# Nanobody variants against a Pseudomonas methyltransferase-related protein

The binder, a nanobody, covers two neighbouring patches on a methylated-DNA--protein-cysteine methyltransferase-related protein from Pseudomonas. One is an arginine-bearing helix that runs into a loop carrying a glutamate. The other is a stretch rich in proline, glycine and serine.

Target sequence: MNCDPSPTQTPADIRREALYSTLMQVPAGSVVTYGQLAGLAGLGRAARWVGRTLSQLPEGSRLPWHRVVAAGGRISLPAGSPSGDEQRARLRDEGLSIVNNRVDIQRHGWRPIEHYG

Starting nanobody: QVQLVESGGGLVQAGGSLRLSCAASGRTSIIKHIGWFRRAPGKEREFVATIRWKDGSEFYTDSVKGRFTISRDHAKNTVSLQMNSLRPEDTAVYYCAAHKGWIFTFRDSDWVYWGQGTRVTVSA

Predicted structure:
Amino acid sequence: MNCDPSPTQTPADIRREALYSTLMQVPAGSVVTYGQLAGLAGLGRAARWVGRTLSQLPEGSRLPWHRVVAAGGRISLPAGSPSGDEQRARLRDEGLSIVNNRVDIQRHGWRPIEHYG
Amino acid sequence: QVQLVESGGGLVQAGGSLRLSCAASGRTSIIKHIGWFRRAPGKEREFVATIRWKDGSEFYTDSVKGRFTISRDHAKNTVSLQMNSLRPEDTAVYYCAAHKGWIFTFRDSDWVYWGQGTRVTVSA
């Protein structure tokens, strides 16, 4: 007779874990939008919250935050900023071209298989 | 848990200079960026400049590039904004802000800690 002594997770912890788990599935060479990622993670309409949460990642995070873009494939972090340049470099290393501050989301958009329900 | 206090605001003639300071205290080890936002009368708060504390990387909004310089002082836990060639459109309340993440962000809603603001008025 053991009550589960698991530490209590806050609702924010649960949301972050859902986001991180989903983001880890985005493969190299693919991208998602902030809104798409929120939906795939079961967070509803939370694109702004996703962007804020990813902005808070620590140095050396292994999460592929660089694969998250704005609507239409736009890179919201400015070129010339340290993080904007890092994102562009990592996307190019994965085979994506950036033209007029956009990746081709029609070509590179991640479309995970959904279960039929 | 983190307190930010701005100083150095005031009245200055167009073409002049002013130096703002932001002193950080409390649990400052959690801060990765300190930066400046401003709010002009009747407008929304906008990003001005930021510096990443550990490595000194900087970024400026286009309208202040070449005129404003952000710098840090590790010994005093302060960040300064040197504002040169001031124009009447630089008139605003200037806010120091802090961000905990390593990744640069420029939307005010992503920044967690804020100072009370210091007023800068640039007269024609």

All structures and binding outcomes here are computed, with none measured in the lab. Numbering is sequential along each chain and follows no antibody scheme. Each variant is made from the working design, the best so far, and compared with it.

## F59S

The predicted effect of F59S on binding is strongly unfavorable. Phe59, in the binder's CDR2, lies against target Pro78, Gly80 and Ser81. Serine is probably too small to cover that loop, and the variant cannot be placed reliably on the target.

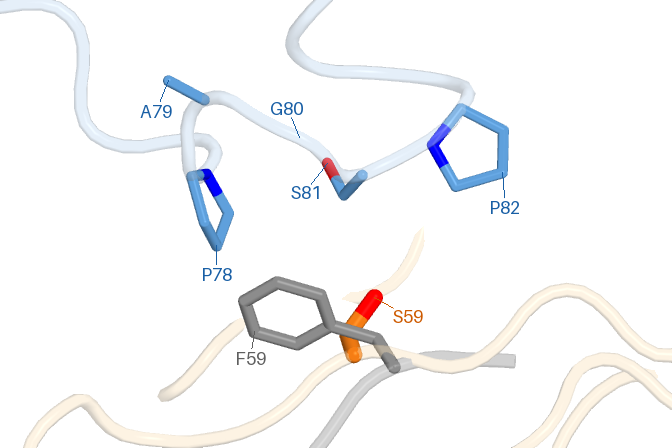
F59S beside target Pro78 to Pro82, with the old side chain in gray, the new one in orange and target residues in blue. These views use one predicted model apiece and draw its polar contacts as dashes; the text counts only contacts that most of the models share.

## F106L

The modelled outcome of F106L is an improvement, and it enters the working design. In CDR3, Phe106 touches target Pro78 and Ser81, whereas leucine touches only Pro78. Binder Phe104 meanwhile shifts its packing from target Pro82 and Ser83 to Pro78 and Ser81, so the smaller residue may help by making room for a neighbour.

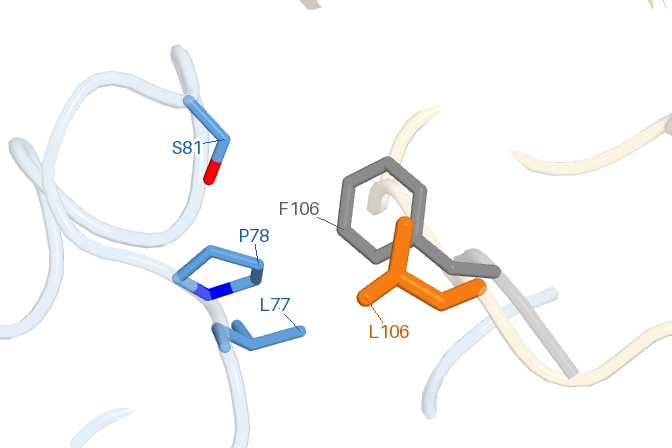
F106L with target Leu77, Pro78 and Ser81.

## S57M

Carrying S57M, the nanobody is predicted to bind far more weakly than the working design. Ser57 in CDR2 rests against target Pro82. No dependable complex emerges with methionine, whose longer side chain may crowd the proline.

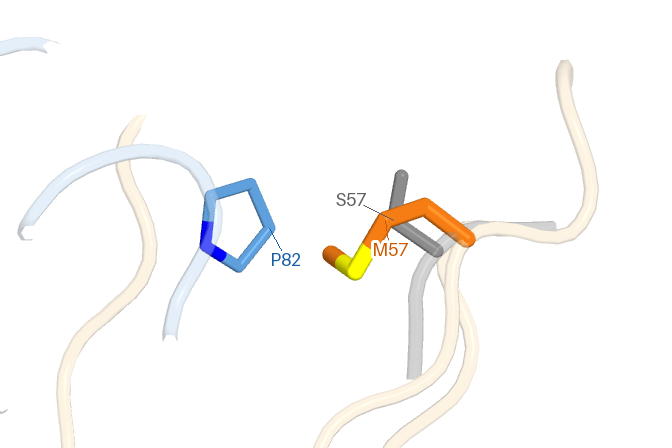
S57M next to target Pro82.

## D110Q

If D110Q is made, binding is expected to be much poorer. Asp110 in CDR3 sits against target Arg52, on the positively charged helix. Glutamine is longer and neutral, and the loss of charge attraction may be why the variant's placement becomes uncertain.

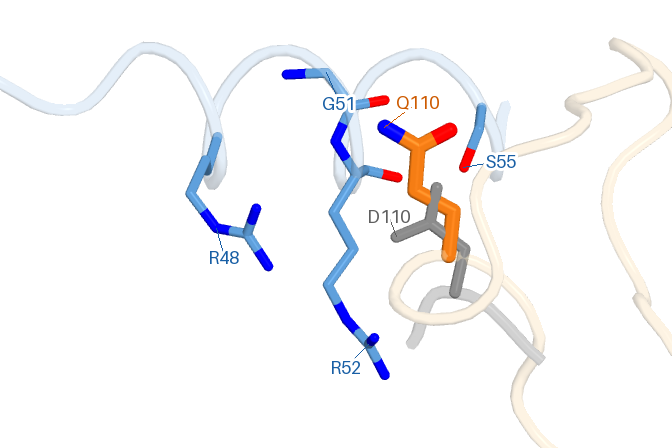
D110Q with target Arg48, Gly51, Arg52 and Ser55.

## F104R

One would expect the F104R variant to bind far more weakly than the working design. Binder Phe104 contacts target Pro78 and Ser81, while its backbone hydrogen-bonds to Ser83. Arginine yields no trustworthy binding arrangement, perhaps because a long, charged side chain suits this uncharged stretch poorly.

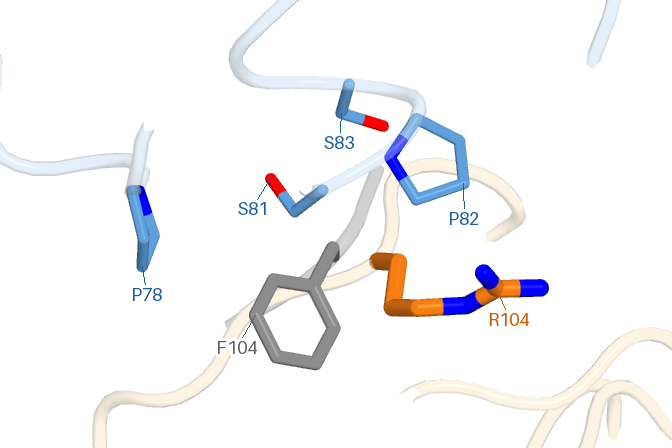
F104R among target Pro78, Ser81, Pro82 and Ser83.

## F104Y

The predicted affinity with F104Y trails that of the working design by a wide margin. Tyrosine adds only a hydroxyl to the ring that meets target Pro78 and Ser81, yet the complex is no longer well defined. Together with the arginine result, this suggests limited room.

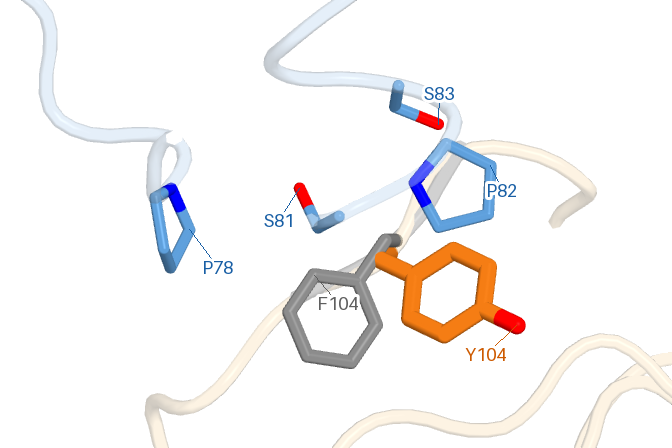
F104Y with target Pro78 and Ser81 to Ser83.

## K54Y

For K54Y, the computed call is strongly unfavorable. Lys54 in CDR2 forms a salt bridge with target Glu59. Tyrosine cannot supply the positive charge, which plausibly contributes to the lack of a reliable fit.

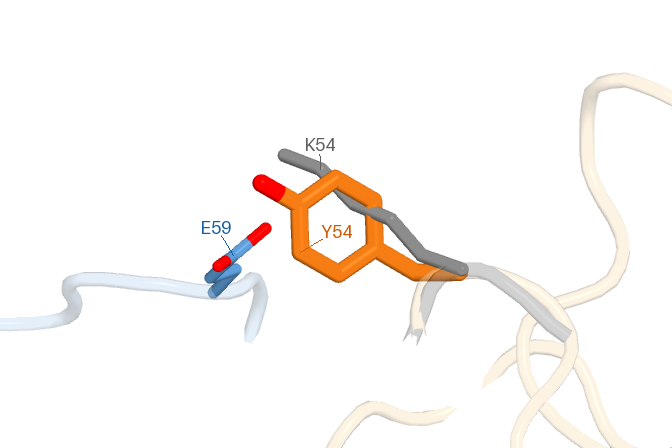
K54Y near target Glu59, with the variant laid onto the earlier design's pose.

## E58S and D110L

Together, E58S and D110L bring a large predicted loss of binding. Binder Glu58 in CDR2 has no consistent target contact, while Asp110 lies against target Arg52. The variant's own contacts are uncertain. Removing the aspartate is the likelier cause, given D110Q, but the two mutations are not separated here.

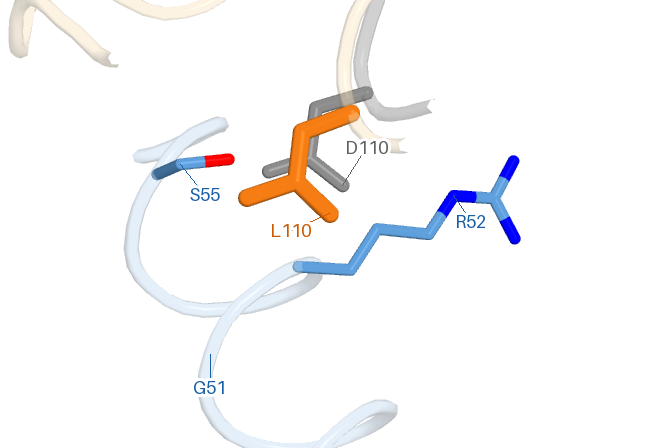
D110L with target Gly51, Arg52 and Ser55.

## S57Y

With S57Y, the nanobody is modelled as a much weaker binder than the working design. A bulky ring replaces the serine beside target Pro82, and no convincing complex results. As with methionine, the likely problem is size.

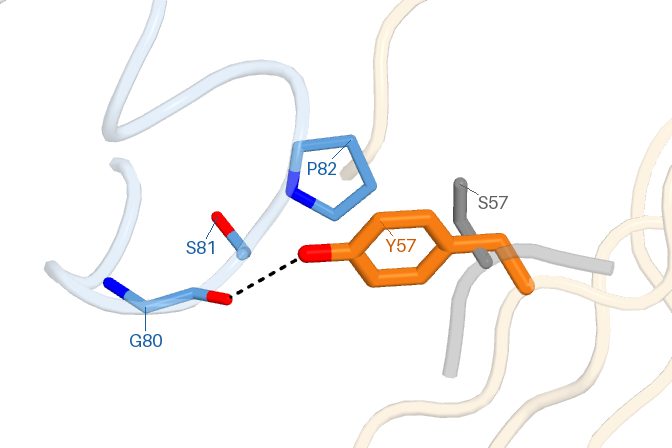
S57Y beside target Gly80, Ser81 and Pro82.

## H33Y

If H33Y is made, binding is predicted to be far better, and the mutation is carried forward. His33 in CDR1 has no lasting contact with the target, and tyrosine only grazes target Pro82 and Ser83. Such light contact does not explain so large a gain. The ring might also help support the binder's own loops.

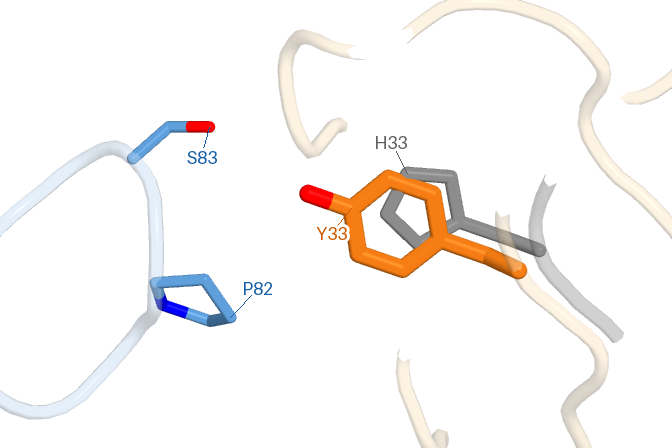
H33Y with target Pro82 and Ser83.

## W102H

The W102H variant is expected to bind much less tightly than the working design. Trp102 in CDR3 lies across target Pro58 and Glu59 and makes a main-chain hydrogen bond with the backbone of target Leu57. Histidine could in principle keep that bond, yet the variant has no clear placement, suggesting that the broad indole surface matters.

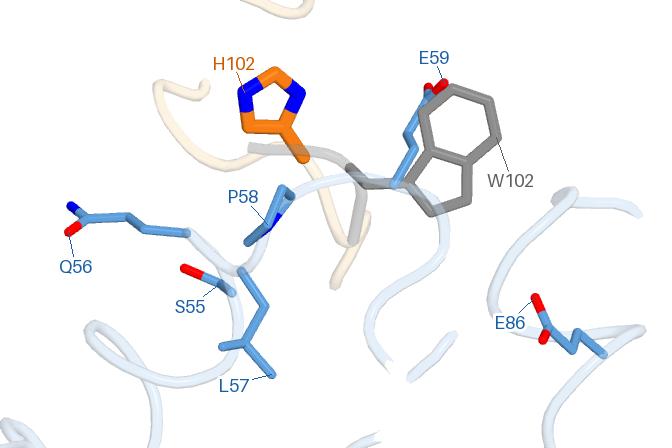
W102H with target Ser55 to Glu59 and Glu86.

## V112N

The computed affinity with V112N exceeds that of the working design, so the mutation is kept. Valine at this CDR3 position makes no regular target contact, whereas asparagine hydrogen-bonds to target Gln56. Pairing the amides probably extends the interface along the helix.

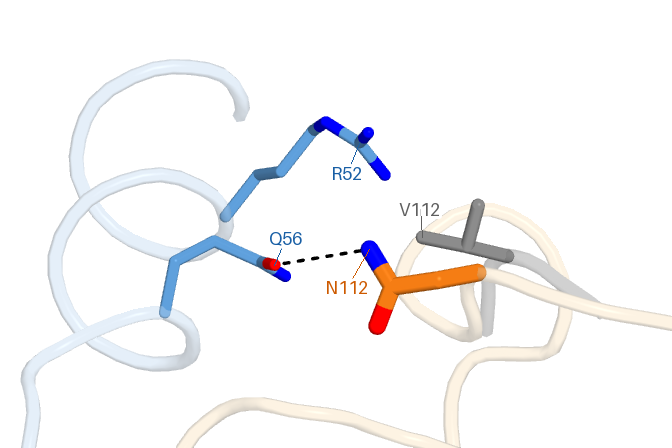
V112N with target Arg52 and Gln56.

## K54S

The prediction for K54S is unfavorable. Binder Lys54 both leans on target Glu59 and forms a salt bridge with it, while serine keeps no steady hold on the target. Both replacements tried here remove the charge, and serine may cost less than tyrosine because it adds no bulk.

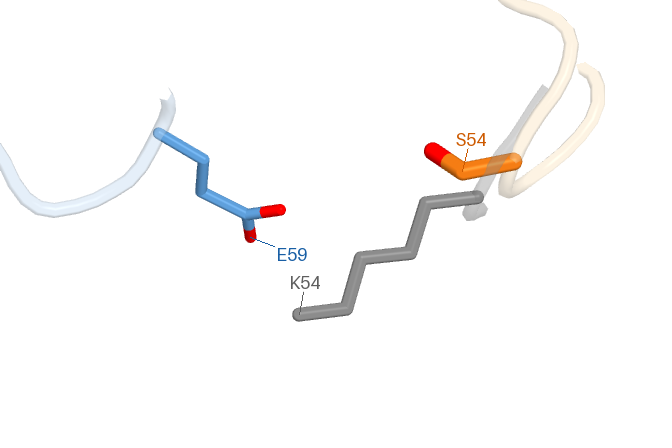
K54S near target Glu59.

## F59Y

The modelled outcome of F59Y is essentially no change, and the working design keeps Phe59. Tyrosine covers target Pro78, Gly80 and Ser81 as phenylalanine does. Set beside F59S, this suggests that the ring does the work and the hydroxyl adds little.

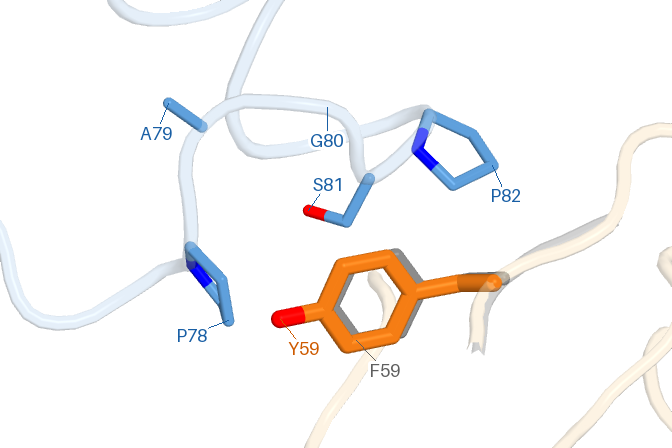
F59Y alongside target Pro78 to Pro82.

## S109P

Carrying S109P, the nanobody is predicted to be a far weaker binder than the working design. Ser109 in CDR3 hydrogen-bonds to target Arg48 through its side chain and to target Arg52 through its backbone. Proline lacks the hydroxyl and restricts the main chain, either of which could explain why the bound arrangement becomes doubtful.

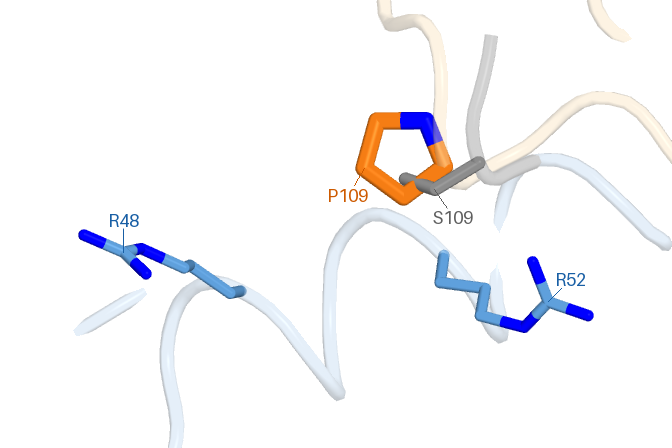
S109P with target Arg48 and Arg52.

## F104N and S109E

If F104N and S109E are made together, binding is expected to be better, and both join the working design. Binder Asn104 gives up the ring's contact with target Pro78 but keeps the backbone bond to Ser83. Its amide adds hydrogen bonds to target Ser81 and to both the side chain and backbone of Ser83.

Binder Glu109 turns the hydrogen bond with target Arg48 into a salt bridge and retains the backbone bond to target Arg52. Elsewhere, binder Arg107 gains a hydrogen bond to the backbone of target Arg48, and binder Ile103 loses contact with target Leu54. Both new side chains look well matched to their partners, but neither can be credited alone.

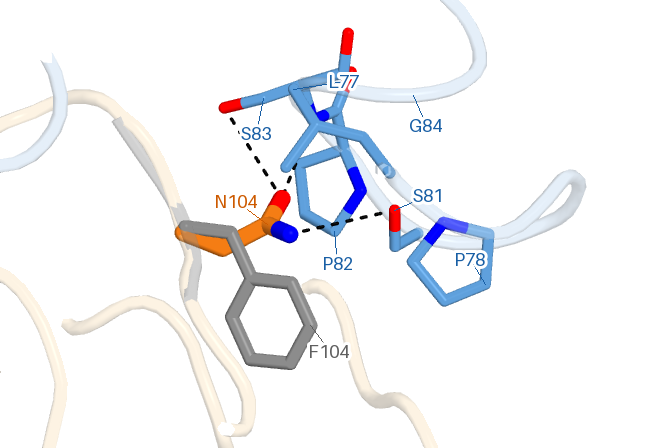
F104N with target Leu77, Pro78 and Ser81 to Gly84.

## N104I and R107Y

One would expect the variant with N104I and R107Y to bind more weakly than the working design. Binder Ile104 keeps only the backbone bond to target Ser83. Nearby in CDR3, Tyr107 still touches target Arg48 and removes a close pairing of positive charges, but loses the hydrogen bond to that residue's backbone.

A backbone bond from binder Trp102 to target Ser83 appears, as does a salt bridge from binder Asp110 to target Arg48. The lost hydrogen bonds may outweigh these gains, though each mutation's share is unknown.

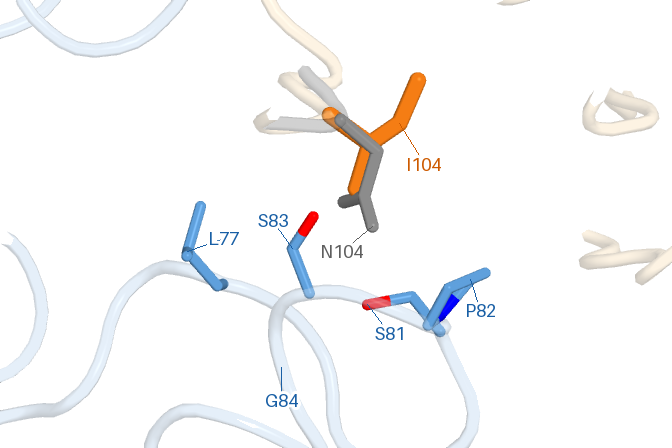
N104I with target Leu77 and Ser81 to Gly84.

## D110A

The predicted affinity with D110A falls far below that of the working design. Binder Asp110 rests against target Arg52 and, by this stage, also hydrogen-bonds through its backbone to target Gln56. Alanine leaves the complex poorly defined. All the replacements tried here remove the carboxylate, which points to a need for negative charge beside the helix.

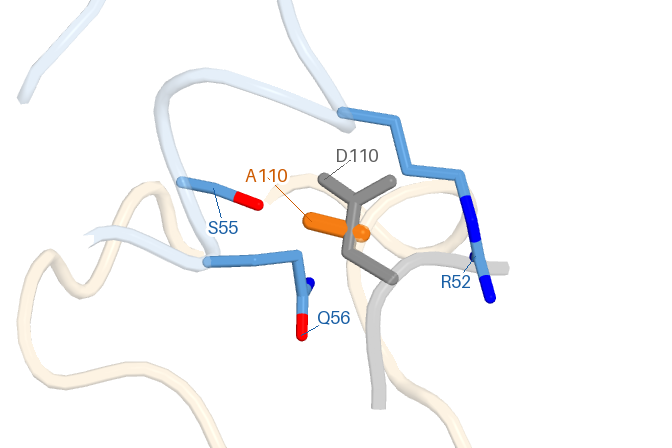
D110A with target Arg52, Ser55 and Gln56.

## The design with H33Y, F104N, F106L, S109E and V112N

The best design overall carries these five mutations. It ranks far above the start in predicted binding, and its interface is modelled with confidence.

Final nanobody: QVQLVESGGGLVQAGGSLRLSCAASGRTSIIKYIGWFRRAPGKEREFVATIRWKDGSEFYTDSVKGRFTISRDHAKNTVSLQMNSLRPEDTAVYYCAAHKGWINTLRDEDWNYWGQGTRVTVSA

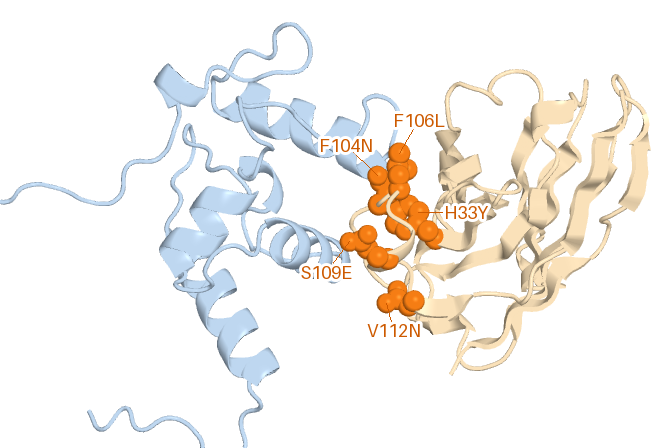
The whole final complex, with the target in pale blue, the binder in pale orange and side chains that differ from the start as orange spheres.

## What this target wants from a binder

Along the target helix, the predictions favor acidic and polar binder residues: Asp110 against Arg52, Glu109 against Arg48 and Asn112 against Gln56. On the following loop, they favor the binder's broad Trp102 over target Pro58 and its positive Lys54 beside target Glu59.

Over the target's proline- and serine-rich stretch, they favor an aromatic ring at binder position 59, leucine at 106, tyrosine at 33 and a small residue at 57. A compact hydrogen-bonding asparagine appears to suit position 104, although its benefit is seen only together with Glu109.

The changes to avoid in the binder, on these predictions, are removing the charge at 54 or 110, shrinking the aromatic side chains at 59 or 102, adding bulk at 57, placing arginine or tyrosine at 104, and putting proline at 109.